The target was a bAvd-like domain-containing protein.

Target sequence: MALHTELEIHGTAEELLGLALDLVRNIPRDLKQVVGSKIRDECLQVLVLIGRANMAREKLPHLNLLLESVWVLNYLLRVLTNKGLISKGQHAKAMKLTASVGRQANAWKKSAIATAPVA

Starting nanobody: DVQLVESGGGLVQPGGSLRLSCAASGFTFSEFIMSWFRQAPGKEREFIGAIFVDDDMTYYADSEKGRFTISRDNSKNTLYLQMNSLRPEDTAVYYCAAGNSFRFVSPSAYDYWGQGTLVTVSS

Co-folded model of the target and the binder:
Amino acid sequence: MALHTELEIHGTAEELLGLALDLVRNIPRDLKQVVGSKIRDECLQVLVLIGRANMAREKLPHLNLLLESVWVLNYLLRVLTNKGLISKGQHAKAMKLTASVGRQANAWKKSAIATAPVA
Amino acid sequence: DVQLVESGGGLVQPGGSLRLSCAASGFTFSEFIMSWFRQAPGKEREFIGAIFVDDDMTYYADSEKGRFTISRDNSKNTLYLQMNSLRPEDTAVYYCAAGNSFRFVSPSAYDYWGQGTLVTVSS
């Protein structure tokens, strides 16, 4: 079960990165450095944290940071939509992916708590 | 000159409620991520929650279980923490903080801190 969840979450996070790169490409040049690069960096961090959680004995620190990054992405996407920099449709498409990553990370966190090494 | 001053702490019985305030001066309050932390004796500072610049989106630590609510009044430059169903383990010094880093759960994300207000939950 954990193995399938990890594969699915990785694929979802890759889709999210691809969409985020498309969204960032269309943002005005002067805003890309401030907001666009931050969105890309958070998406890349999600992928890194998935890999770290997969390899680590202590998974919870990585999964907690992963969930924080998902929350930051949701915040930044809302900011872009509110400023008219992406459409409501683009926002909804991105939110489907962040919500899926979040649900899978939470399920993984619950599984990791149930099987955590005795400290 | 940036200042954060917490108030509203005190002694309260288990099951009771308190509302903490954090008055800010010396900066534009609405341009920062604002948060509440607490520190029990002998413990490290514990993140409670944060409220973000745009849309007043809030994030809460899992441990709060919906008992605490963060809000702010930008016209008064004041941050609030409403605490309900208080328990003895909520006894701590409560701090407000202001910063701009998206690593908002970490104390290192915050440039400005208040001196704290003591909350004691005791029968």

All structures and binding changes described here were computed, not measured.

## Mutant 1: V105->L

We begin in the nanobody's CDR3 with V105->L, numbering each chain sequentially. The valine rested against the target's E68. This mutant was predicted to bind better and became the template, the design to build on and beat. Leucine kept that contact and added a backbone hydrogen bond to E68. The binder's R103 also gained a salt bridge to E68, while its D62 lost one to the target's K109. The longer side chain may have settled the loop around E68.

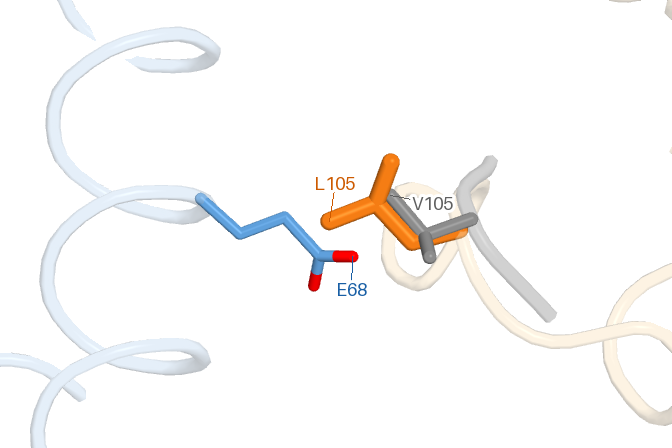
V105->L beside the target's E68, with the old side chain gray, the new one orange and target residues blue. In every panel, a dashed line is a polar contact in that particular model; a bond that most other predictions lack is treated as absent in the text.

## Mutant 2: F52->I

Over in CDR2, F52->I replaced a ring that lay against the target's W71 and Y75. The modelled interface deteriorated sharply. No reliable pose emerged, so there were no new contacts to read, but a branched aliphatic group plausibly fitted those two aromatics less well than a flat ring.

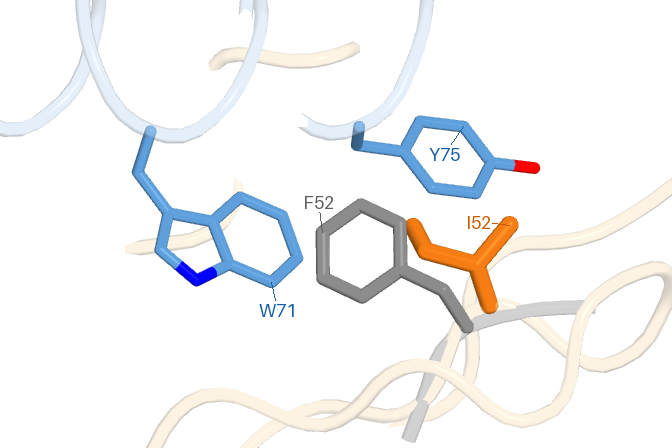
F52->I with the target's W71 and Y75.

## Mutant 3: F52->L

What about leucine? F52->L changed the same contact with the target's W71 and Y75. It was a far poorer predicted binder than the template, and its placement was uncertain. Moving the branch point had not helped, suggesting that the ring itself mattered.

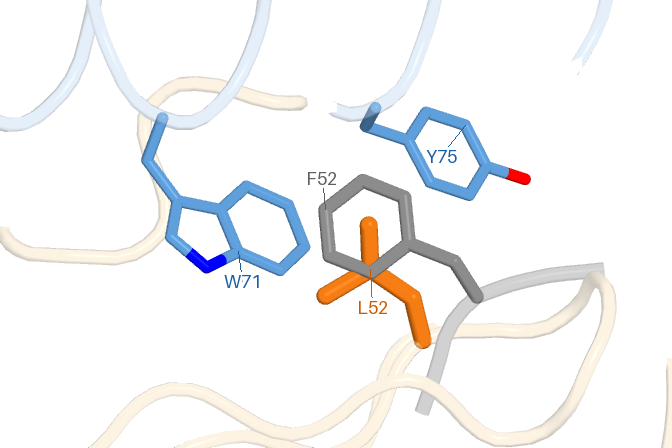
F52->L next to W71 and Y75 of the target.

## Mutant 4: F102->Y

F102->Y added a hydroxyl to a CDR3 ring nestled among the target's K38, V72 and L76. That was expected to reduce affinity greatly. The complex could not be modelled with confidence; perhaps this largely greasy patch offered the hydroxyl neither room nor a partner.

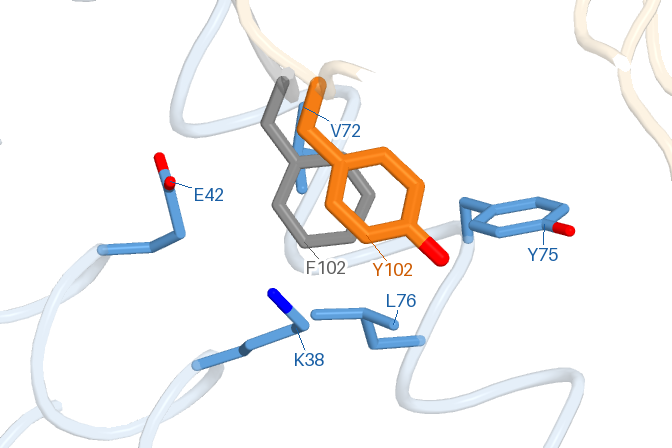
F102->Y amid the target's K38, E42, V72, Y75 and L76.

## Mutant 5: M57->F

Back in CDR2, M57->F exchanged a methionine that leaned on the target's W71 and Y75. The mutant was predicted to bind much worse and had no dependable pose. Aromatic neighbours do not always welcome another ring, and methionine may have bent into a space that rigid phenylalanine could not fit.

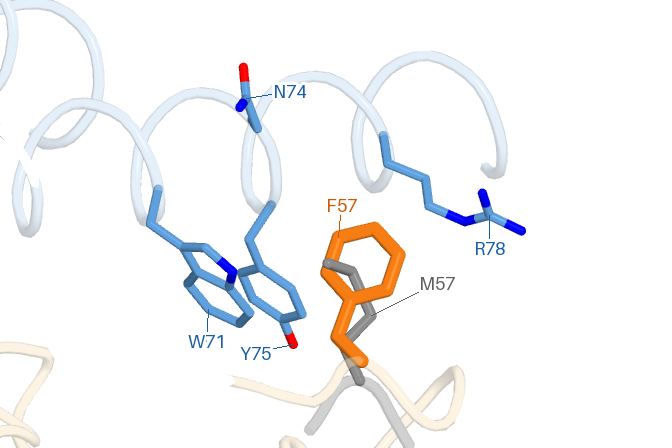
M57->F with target residues W71, N74, Y75 and R78.

## Mutant 6: F104->V

F104->V shrank a CDR3 side chain that touched the target's E68, W71 and V72. It was predicted to diminish binding severely. The binder's position became uncertain, possibly because valine was too short to span those residues.

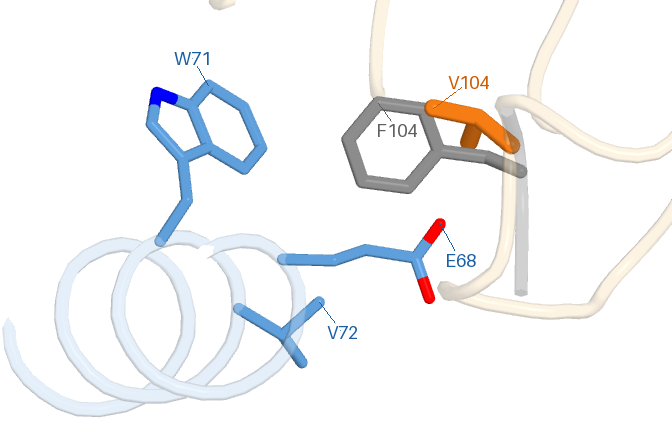
F104->V overlaid on the template's pose, with the target's E68, W71 and V72.

## Mutant 7: F102->Y/F104->Y

F102->Y/F104->Y altered both of those CDR3 rings, the first contacting the target's K38, V72 and L76, the second its E68, W71 and V72. The result was a much poorer predicted binder, without a trustworthy pose. Since F102->Y alone had fared similarly, this said little about tyrosine at 104.

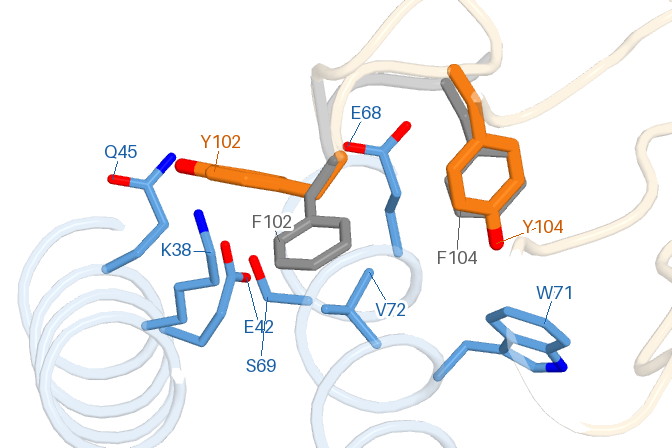
F102->Y/F104->Y laid onto the template's pose, near target residues including K38, E68, W71 and V72.

## Mutant 8: V53->R/F102->Y

V53->R/F102->Y involved a CDR2 valine that only grazed the target's Y75, along with the ring against its K38, V72 and L76. Together the mutations were expected to reduce affinity steeply, and no convincing complex formed in the model. The tyrosine could have accounted for that, leaving the arginine's effect unknown.

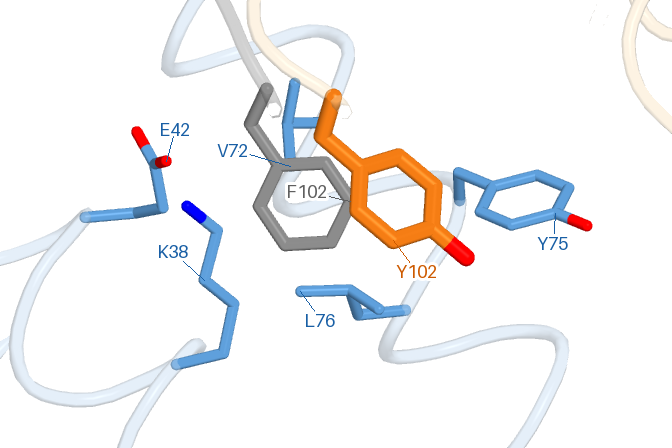
The F102->Y mutation with the target's K38, E42, V72, Y75 and L76.

## Mutant 9: V53->P/A109->S

V53->P/A109->S changed that same valine at the edge of the target's Y75, plus a CDR3 alanine with no lasting target contact. The modelled interface improved greatly, and both mutations entered the template. P53 made a backbone hydrogen bond to Y75, while the binder's D54 gave up its own backbone bond and packing there. S109 did not engage the target. Proline may have stiffened CDR2 in a favourable shape, though neither mutation was tested alone.

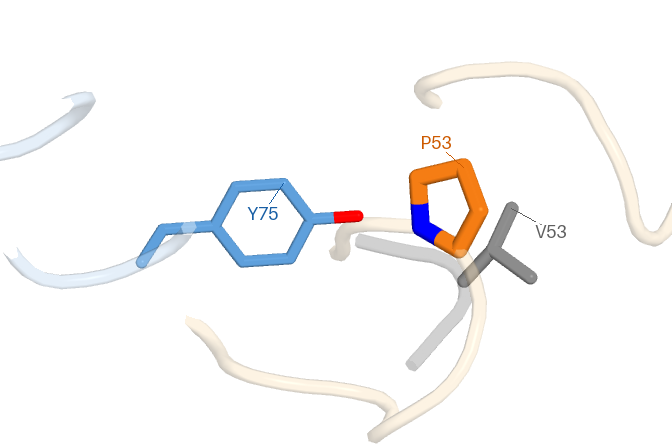
The V53->P mutation beside the target's Y75.

## Mutant 10: F102->Q

F102->Q put a polar amide where the ring met the target's K38, V72 and L76. Compared with the new template, it was predicted to bind far worse. Glutamine held on to V72 only, so lost hydrophobic packing was the likely cost.

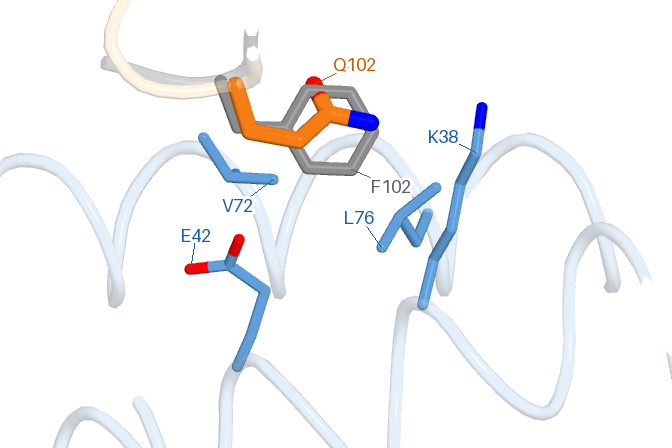
F102->Q among the target's K38, E42, V72 and L76.

## Mutant 11: D55->F

In CDR2, D55->F removed an aspartate that formed a salt bridge with the target's R78 and a hydrogen bond with its N82. Predicted binding was essentially unchanged, and the template kept aspartate. Phenylalanine lay against the target's R78, V79 and N82, and the binder's D62 regained its bridge to K109. These gains apparently offset the lost polar bonds.

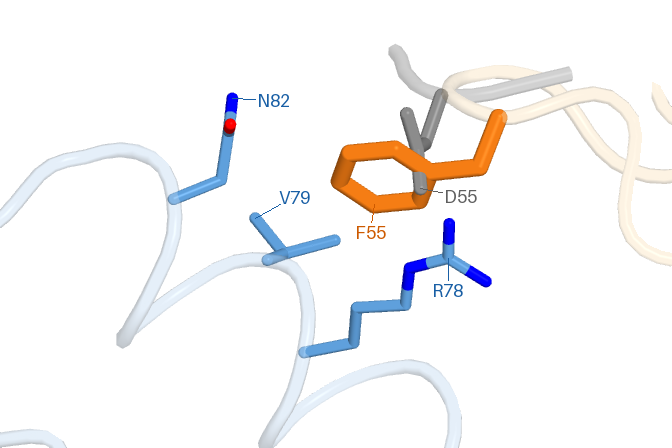
D55->F with R78, V79 and N82 of the target.

## Mutant 12: F102->V

Next, F102->V offered a small hydrophobic group in place of the ring against the target's K38, V72 and L76. The modelled interface deteriorated badly. Valine reached K38 and V72 but missed L76, and the hydrogen bond to the target's N82 passed from the binder's D55 to D54. This position seemed to need size as well as hydrophobicity.

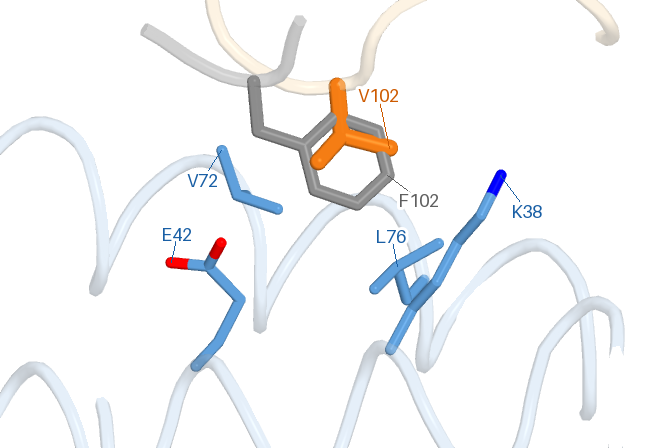
F102->V alongside the target's K38, E42, V72 and L76.

## Mutant 13: P53->K

P53->K replaced the proline whose backbone bonded to the target's Y75. It was predicted to diminish binding, so proline stayed. Lysine merely brushed Y75, and hydrogen bonds from the binder's D55 and R103 to the target's N82 and S69, respectively, disappeared. The binder's D62 bridged to K109 and its F102 reached Y75, evidently without compensating. This fitted the idea that proline held the loop in a useful shape.

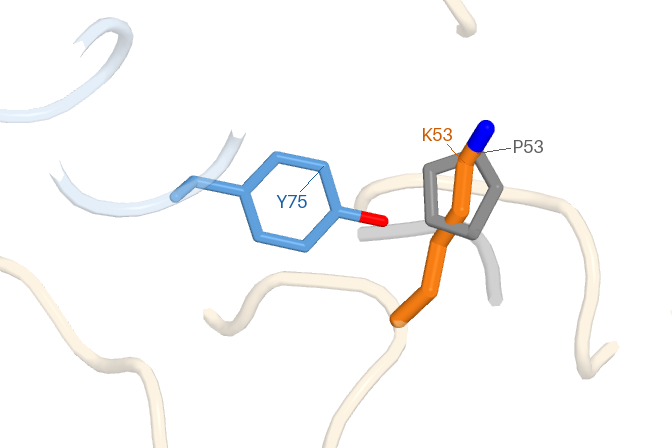
P53->K near the target's Y75.

## Mutant 14: Y59->L/R103->L

Y59->L/R103->L spanned two loops. In CDR2, Y59 sat against the target's W71; in CDR3, R103 formed salt bridges with the target's E42 and E68 and a hydrogen bond with S69. The pair was expected to reduce affinity drastically, and the mutant could not be placed reliably. Losing the charge pairing was a plausible cause, but so was losing the ring.

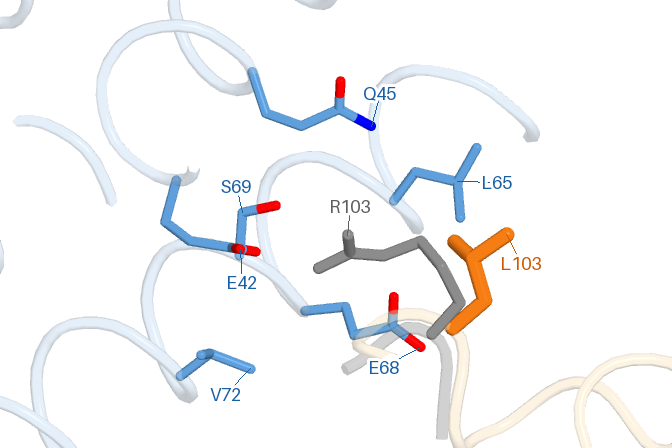
R103->L superimposed on the template's pose, with target residues including E42, E68 and S69.

## Mutant 15: N100->K

N100->K introduced a positive charge at a CDR3 position with no persistent target contact. It was predicted to boost binding and joined the template. Lysine made no stable contact either, so the contacts did not explain the gain.

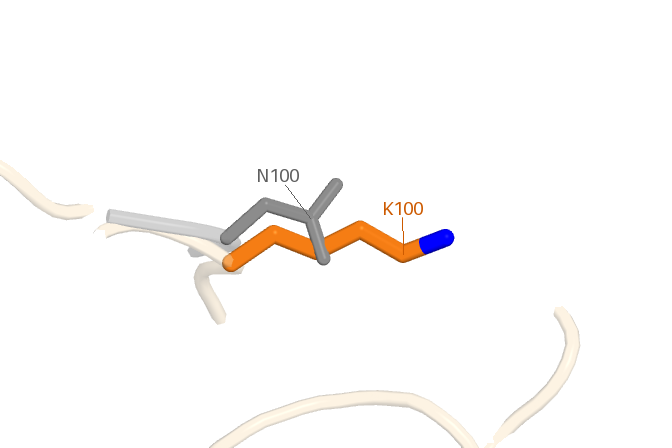
N100->K, with no target residue close enough to draw.

## The resulting design

The best design overall carried V53->P/N100->K/V105->L/A109->S and was a far better predicted binder than the start.

Final sequence: DVQLVESGGGLVQPGGSLRLSCAASGFTFSEFIMSWFRQAPGKEREFIGAIFPDDDMTYYADSEKGRFTISRDNSKNTLYLQMNSLRPEDTAVYYCAAGKSFRFLSPSSYDYWGQGTLVTVSS

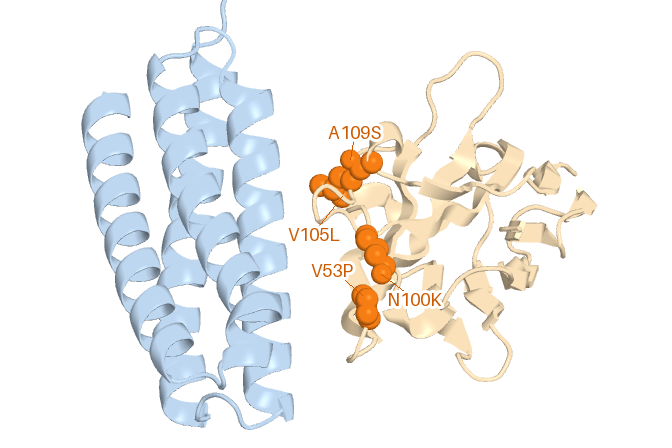
The final complex, with the target pale blue, the binder pale orange and side chains that differ from the start as orange spheres.

So what did this target want? The predictions favoured a closely fitted hydrophobic surface over its helical W71, V72, Y75 and L76. On the binder, that meant phenylalanine at 52, 102 and 104 and flexible methionine at 57, with Y59 alongside. They also favoured proline at 53 and leucine at 105, which made backbone hydrogen bonds to the target's Y75 and E68. The binder's R103 paired with the target's E42 and E68, although its contribution was never isolated. Position 55 accepted either aspartate or phenylalanine, and lysine was preferred to asparagine at 100.

The changes to avoid, by these predictions, were aliphatic replacements for the rings at 52, 102 and 104, polar groups at 102, phenylalanine at 57, lysine in place of P53, and leucines at 59 and 103 together.